Biochemist: This site mixes charged side chains with exposed aromatic ones, so a binder has to pair charges while covering greasy surface. The target is a Lactococcus Spx/MgsR family RNA polymerase-binding regulatory protein.

Target sequence: MIKVFVKPGSGSCRSAIKWFKKLDIPFQLIQLKDLSKEDLIHILSLTDQGVNQLITQNRGNSSAKGYQVRKHMDESASFDDLLELIRAHPETIKAPIITDEHKLLIGYNDEEIRTFIPRIKRDLQWQQFLH

Starting nanobody: EVQLVESGGGLVQTGGSLRLSCTASGSISSFLIVGWYRQVPGTQYELVAGIDFGDDIKYEDSVKGRFTISRDNAKNTLYLQMNSLKPEDTGMYYCAGLTDDDPDPSWGQGTQVTVSS

Predicted structure:
Amino acid sequence: MIKVFVKPGSGSCRSAIKWFKKLDIPFQLIQLKDLSKEDLIHILSLTDQGVNQLITQNRGNSSAKGYQVRKHMDESASFDDLLELIRAHPETIKAPIITDEHKLLIGYNDEEIRTFIPRIKRDLQWQQFLH
Amino acid sequence: EVQLVESGGGLVQTGGSLRLSCTASGSISSFLIVGWYRQVPGTQYELVAGIDFGDDIKYEDSVKGRFTISRDNAKNTLYLQMNSLKPEDTGMYYCAGLTDDDPDPSWGQGTQVTVSS
């Protein structure tokens, strides 16, 4: 099942949602404020660099809150505390986060997002092109 | 709207070779599928070759083994290398591309390929 994790006020999140809907690709939309423990574990398992890969590099408050999330990980606080910090400050997280069982895409990229097109849908696109 | 422009057509003898090029006004990588069609005047359009965003390639049976489609994203160009040309390959060759925005492919203006006996 494809999952799209989003935050308010993000143009990239809107672009990703529009893309999946336009192509009629099923997905579950999840707000970062409602992030589950299981989903966070799964996202992190697909990263090379853990939570650091998820933290936005924005200036201002988002950068300061992102530093606090990274500092939390360095201080070895509980996983539940990390989860609650992310839920409380979704602005510190790069979004959208797009996953399936094996793949992770952070942010909207119109070439990489195509890796989420199911084989049956790719076959339909070929049929459309051929006619 | 992305425009497609073909080039490289011409007159060639049977057994010869041509290389067609297609450039896009936008990015060639923006297409879900991009490829080549041909038409002999008075006949239906015929797919020659196509390549999708994941590099899956399809060829029409009569050109398989003789023609090679390729895409160079750095040069923003689609190619069709046509070898061992036959008079039956004579026609107008069109570059076409399918985007995720439009159910119908976009088409170029075409380039003439004429294969003499």
């Amino acid at each position: 099942m494809i999952k799209v994790f989003v935050k308010p006020g993000s143009g990239s999140c809107r672009s990703a949602i529009k893309w999946f809907k336009k192509l009629d690709i099923p997905f579950q939309l999840i707000q970062l404020k409602d992030l589950s423990k299981e989903d966070l574990i799964h996202i992190l398992s697909l990263t090379d660099q853990g939570v650091n890969q998820l933290i936005t590099q924005n200036r201002g408050n988002s950068s300061a809150k992102g530093y606090q999330v990274r500092k939390h990980m360095d201080e070895s606080a509980s996983f539940d505390d990390l989860l609650e910090l992310i839920r409380a400050h979704p602005e510190t997280i790069k979004a959208p986060i797009i996953t399936d069982e094996h793949k992770l895409l952070i942010g909207y990229n119109d070439e990489e997002i195509r890796t989420f097109i199911p084989r049956i849908k790719r076959d339909l696109q070929w049929q459309q092109f051929l006619h | 709207e992305v425009q497609l422009v073909e080039s490289g057509g011409g007159l060639v003898q049977t057994g010869g070779s041509l290389r067609l090029s297609c450039t896009a006004s936008g990015s060639i990588s923006s297409f879900l599928i991009v490829g080549w069609y041909r038409q002999v005047p008075g006949t239906q359009y015929e797919l020659v070759a196509g390549i999708d965003f994941g590099d899956d390639i399809k060829y029409e049976d009569s050109v398989k083994g003789r023609f090679t489609i390729s895409r160079d994203n750095a040069k923003n160009t689609l190619y069709l290398q046509m070898n061992s040309l036959k008079p039956e390959d004579t026609g107008m060759y069109y570059c076409a591309g399918l985007t995720d925005d439009d159910p119908d492919p976009s088409w170029g203006q075409g380039t003439q390929v004429t294969v003499s006996s």

Structural biologist: Structures and outcomes alike are computed from modelled interfaces, not measured. Numbering is sequential along each chain.

Biochemist: With the binder's L to G at position 98, does predicted binding go down?

Structural biologist: Yes, it goes down. In CDR3, L98 rests against target Q125, Q128 and F129. Glycine presumably leaves that surface uncovered, though the variant has no reliable modelled position.

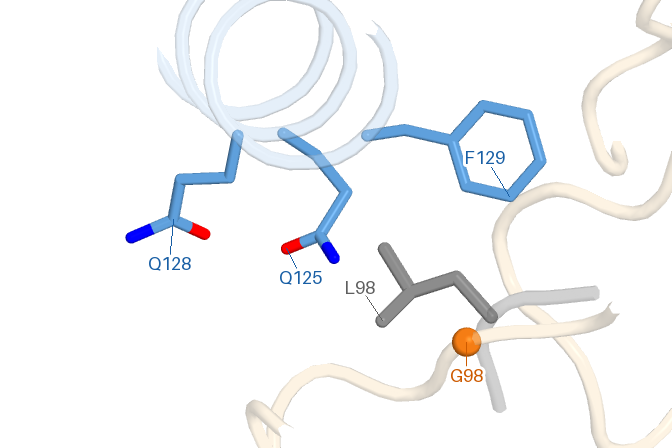
L to G at position 98 beside target Q125, Q128 and F129, with the old side chain gray, the new orange and the target blue. These views use one predicted model apiece and draw its polar contacts as dashes; a bond that most other predictions lack is treated as absent in the text.

Biochemist: Do S to L at position 29 and G to F at position 50 reduce predicted affinity?

Structural biologist: Yes, it seems to decrease. CDR1's S29 hydrogen-bonds to target E111, and CDR2's G50 grazes target W126. Losing a hydroxyl or adding bulk could hurt, but the new arrangement is uncertain.

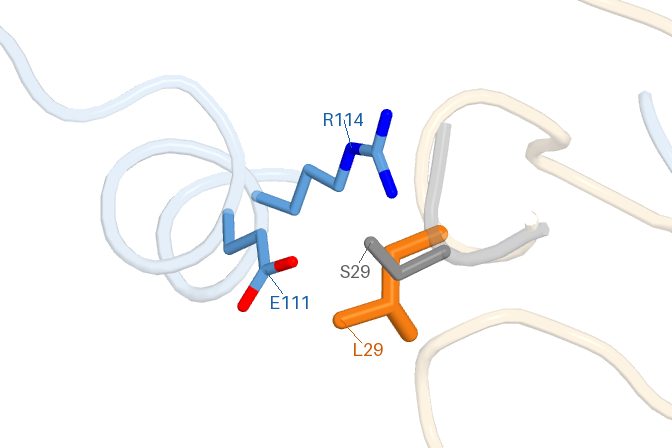
S to L at position 29, overlaid on the earlier pose, with target E111 and R114.

Biochemist: Do D to E at position 52 and D to S at position 102 sacrifice predicted strength?

Structural biologist: Yes, the pair is predicted to be weaker. CDR2's D52 forms a salt bridge with target R122 and hydrogen-bonds to W126, while CDR3's D102 only brushes target Q128. The variant's placement is unclear, and this round cannot separate the substitutions.

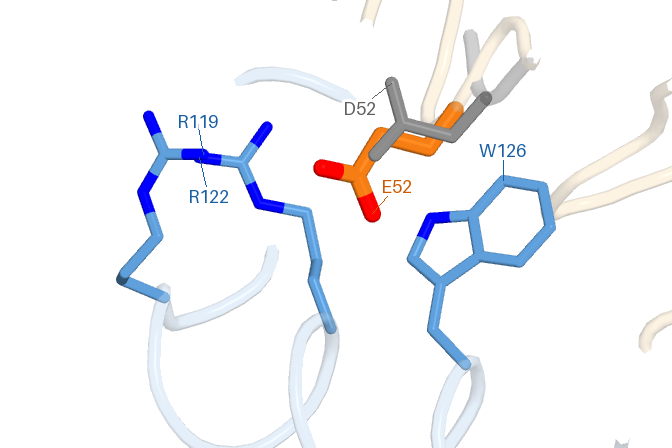
D to E at position 52 with target R119, R122 and W126.

Biochemist: Would S to A at position 29 with D to W at position 100 compromise the modelled hold?

Structural biologist: Yes, that is likely. Alanine lacks the hydroxyl that meets target E111, and tryptophan replaces a CDR3 acid hydrogen-bonded to target W19. Without a dependable structure, either could be responsible.

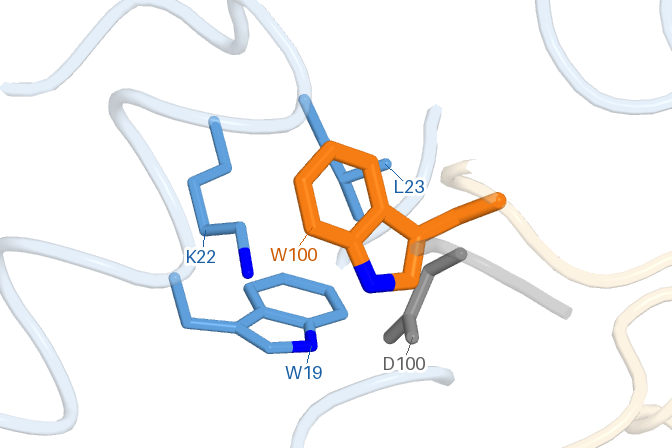
D to W at position 100 with target W19, K22 and L23.

Biochemist: After D to E at position 52 alone, does predicted binding fall?

Structural biologist: Yes, it falls, and no convincing pose emerges. The charge is unchanged, so I infer that aspartate's shorter reach suits target R122 and W126.

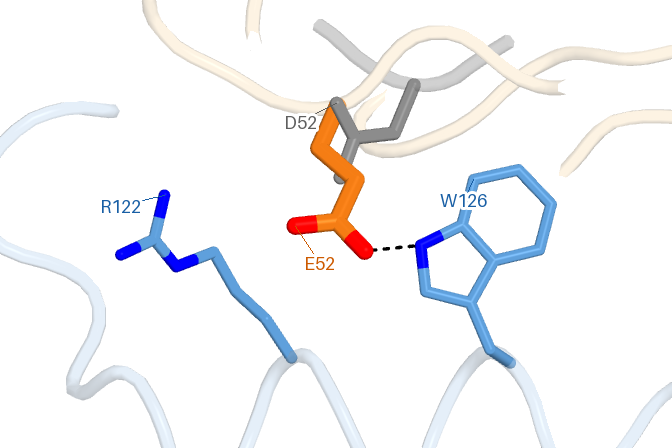
D to E at position 52 with target R122 and W126.

Biochemist: Do D to P at position 52 and L to P at position 98 lower predicted affinity?

Structural biologist: Yes, it appears lower. They remove the acid facing target R122 and the leucine against target F129. Prolines might also distort the loops, but the geometry is unresolved.

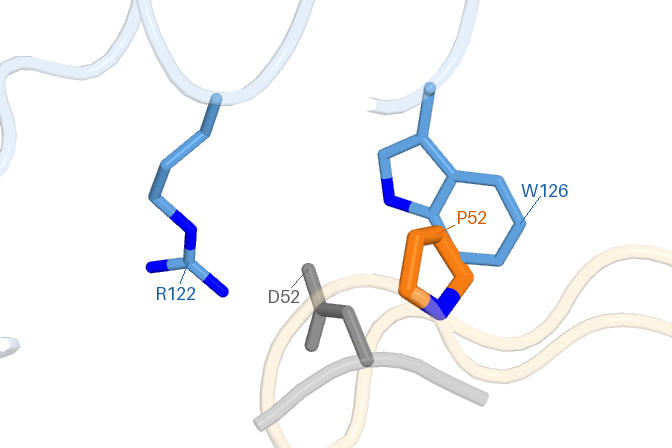
D to P at position 52, overlaid on the earlier pose, with target R122 and W126.

Biochemist: Does D to H at position 102 cost predicted strength?

Structural biologist: No, it is roughly preserved. Aspartate hardly meets target Q128 and histidine makes no lasting contact, suggesting a peripheral position. The starting nanobody remains the best design so far.

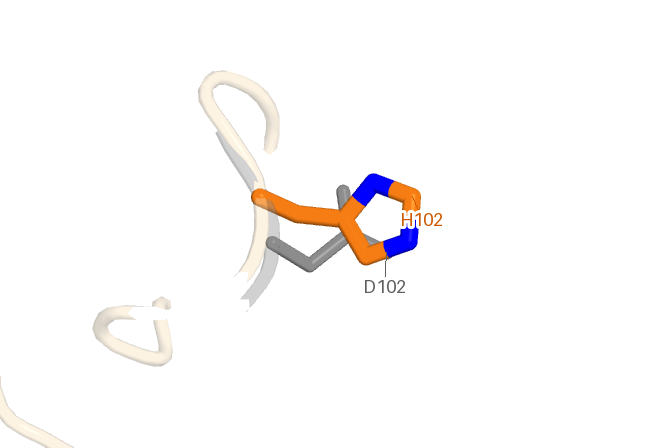
D to H at position 102, with no target residue near enough to draw.

Biochemist: Would F to W at position 53 loosen the modelled hold?

Structural biologist: Unlikely; it would probably tighten. This CDR2 ring keeps its packing on target R114, I117 and R122, adds T115 and hydrogen-bonds to Q125. The binder's G54 backbone also gains a hydrogen bond to target R122. The broader ring seems to fill the site better, and it is carried forward.

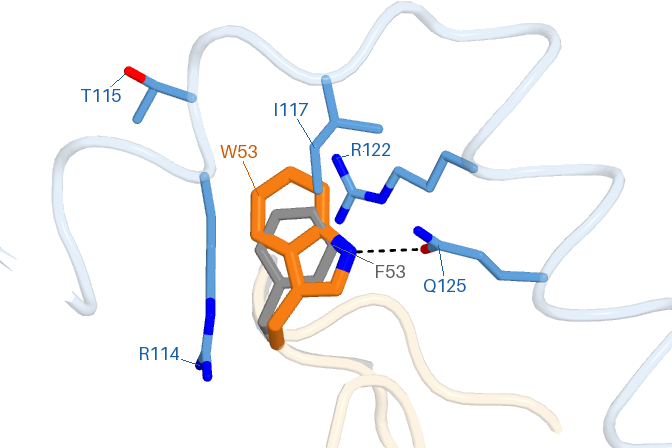
F to W at position 53 with target R114, T115, I117, R122 and Q125.

Biochemist: With D to N at position 56, does predicted binding drop?

Structural biologist: Yes, it drops. CDR2's D56 forms salt bridges with target R119 and R122. A similarly sized neutral amide cannot, which suggests charge matters, although the variant's pose is doubtful.

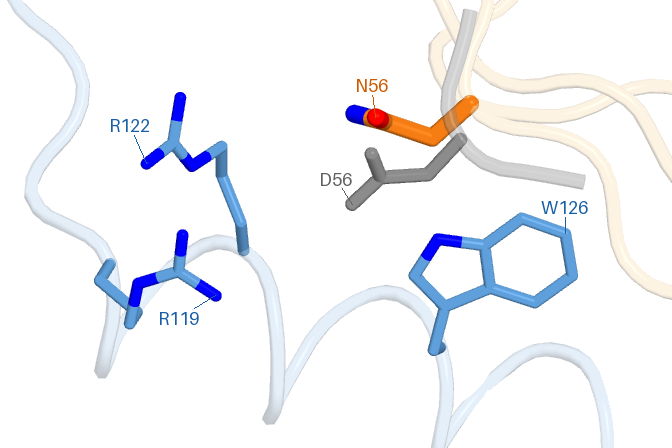
D to N at position 56 with target R119, R122 and W126.

Biochemist: Does K to R at position 58 reduce predicted affinity?

Structural biologist: No, it seems steady. Either side chain at this CDR2 position lies against target W126, and the best design so far keeps lysine.

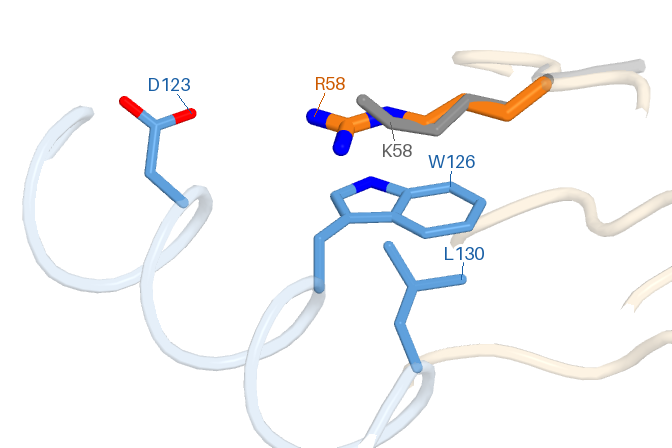
K to R at position 58 with target D123, W126 and L130.

Biochemist: Does D to E at position 56 sacrifice predicted strength?

Structural biologist: No, it improves. Glutamate retains the salt bridges to target R119 and R122, and now packs against and hydrogen-bonds to W126. The added reach apparently helps, and E56 joins the best design so far.

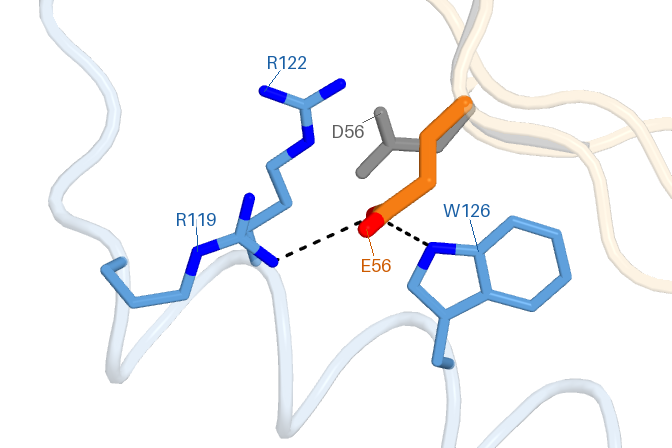
D to E at position 56 with target R119, R122 and W126.

Biochemist: Would W to Y at position 53 with P to H at position 105 compromise the modelled hold?

Structural biologist: Yes, probably. Tyrosine gives up target T115 and Q125. CDR3's new histidine keeps proline's packing on target F129 and hydrogen-bonds to its backbone, but the binder's A96 loses contact with F129. Neither substitution can be blamed alone.

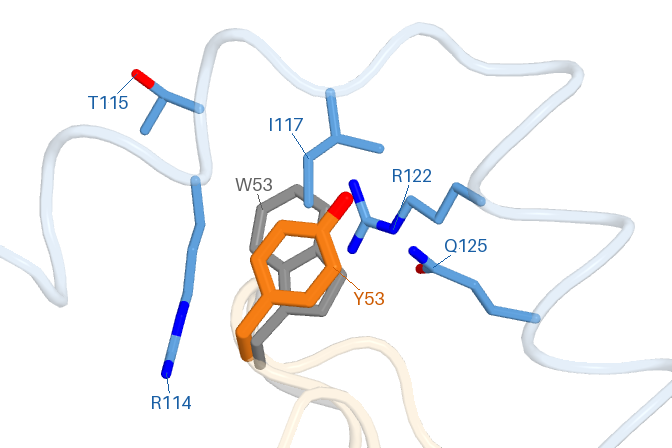
W to Y at position 53 with target R114, T115, I117, R122 and Q125.

Biochemist: After G to L at position 50 and D to W at position 52, does predicted binding decline?

Structural biologist: Yes, sharply. Both add bulk near target W126, and the acid paired with target R122 disappears. Crowding and lost charge are plausible causes, though there is no trustworthy pose.

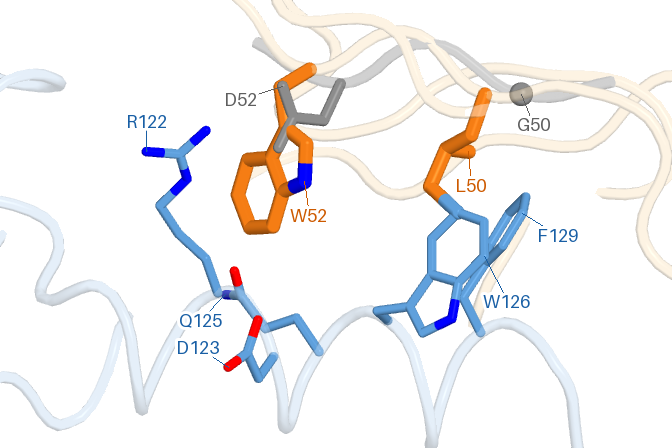
G to L at position 50 and D to W at position 52 with target R122, D123, Q125, W126 and F129.

Biochemist: Does I to W at position 33 reduce predicted affinity?

Structural biologist: Yes, it seems to decrease greatly. CDR1's I33 nestles against target Q125, W126 and F129. The variant cannot be placed with confidence, but tryptophan is probably too large there.

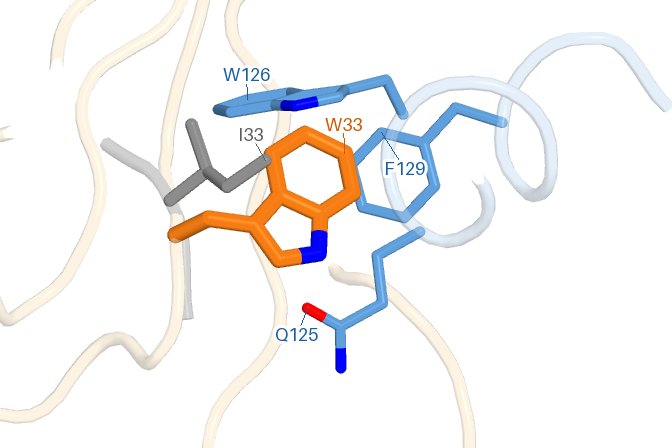
I to W at position 33 with target Q125, W126 and F129.

Biochemist: Does D to E at position 100 give up predicted strength?

Structural biologist: No, it gains strength. In the best design so far, D100 just leans on target K22 and L23. Glutamate keeps L23, hydrogen-bonds to W19 and forms a salt bridge with R114, presumably through its extra length. It is kept.

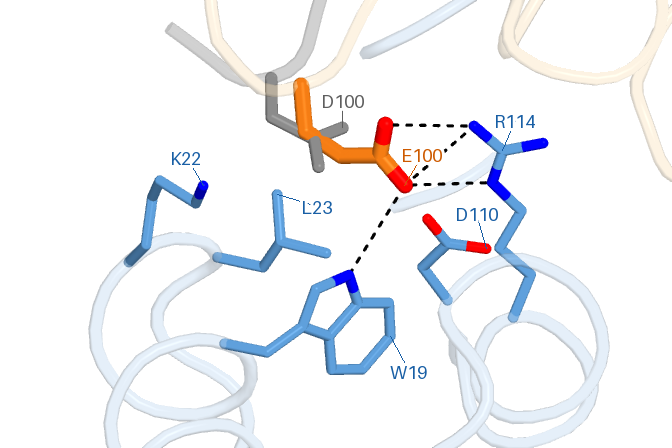
D to E at position 100 with target W19, K22, L23, D110 and R114.

Biochemist: Would G to D at position 54 with K to R at position 58 weaken the modelled hold?

Structural biologist: Unlikely; it would probably tighten, and both are kept. D54 replaces a backbone hydrogen bond to target R122 with packing and a salt bridge. R58 stays on target W126 and pairs with D123, despite nearing the like-charged R119. Elsewhere in the binder, E100 gains packing on target W19, while W53 and E56 lose their hydrogen bonds. R58 alone changed little earlier, but D54 is never tested separately, so the credit goes to the pair.

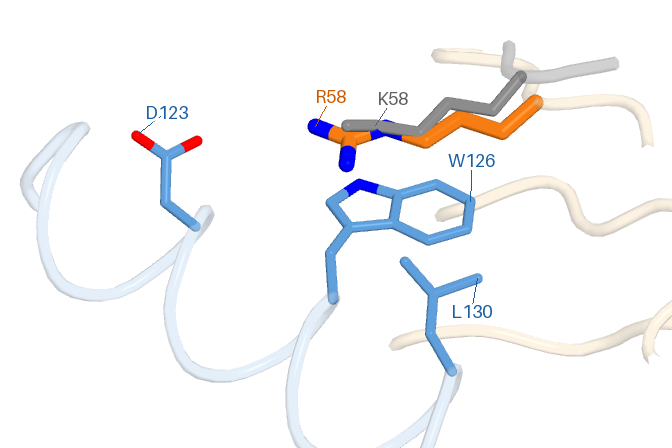
K to R at position 58 with target D123, W126 and L130.

Biochemist: With E to F at position 56, does predicted binding go down?

Structural biologist: Yes, it goes down. Phenylalanine still touches target W126 but forfeits the salt bridges to R119 and R122, and the binder's R58 loses target D123. As with asparagine, the missing charge is the likely cause.

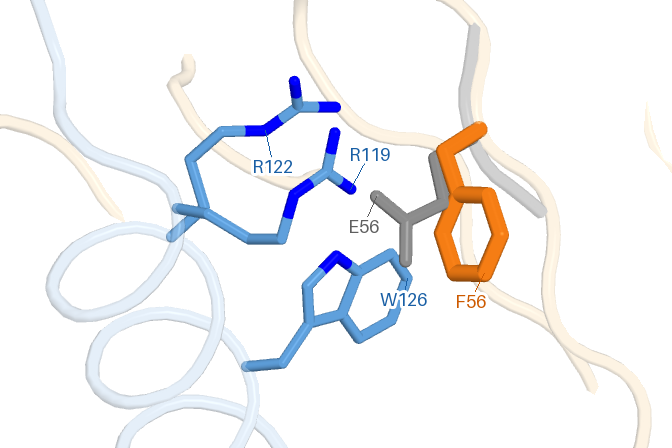
E to F at position 56 with target R119, R122 and W126.

Biochemist: Which design comes out best overall?

Structural biologist: The one carrying W53, D54, E56, R58 and E100. It is predicted to bind far better than the start, with moderate confidence in the interface.

Final nanobody: EVQLVESGGGLVQTGGSLRLSCTASGSISSFLIVGWYRQVPGTQYELVAGIDWDDEIRYEDSVKGRFTISRDNAKNTLYLQMNSLKPEDTGMYYCAGLTEDDPDPSWGQGTQVTVSS

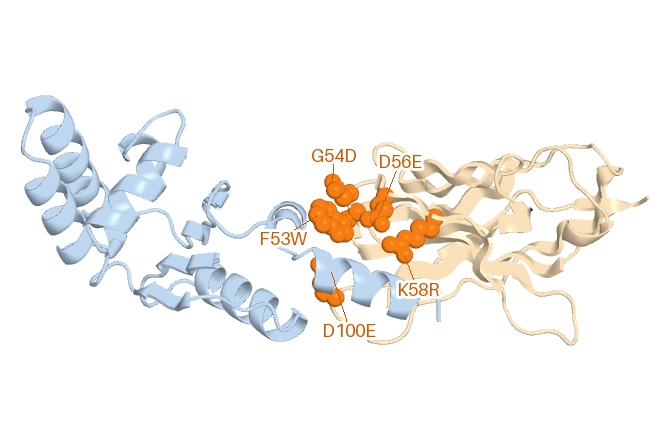
The final complex, with the target pale blue, the binder pale orange and side chains that differ from the start as orange spheres.

Biochemist: So what does this target want from a binder?

Structural biologist: The predictions favor acids facing its arginines: a short D52 at R122, and longer glutamates at 56, for R119 and R122, and at 100, for R114. D54 and R58 are favored together. Binder position 53 suits a broad tryptophan, whereas I33 and L98 supply medium-sized hydrophobic packing around target F129, supported by the binder's Y37, L47 and P105.

The predictions argue against neutralizing binder position 56, lengthening 52, putting a bulky ring at 33 or stripping the side chain from 98. Replacing S29 or enlarging G50 also looks unfavorable, though that evidence comes only from paired substitutions.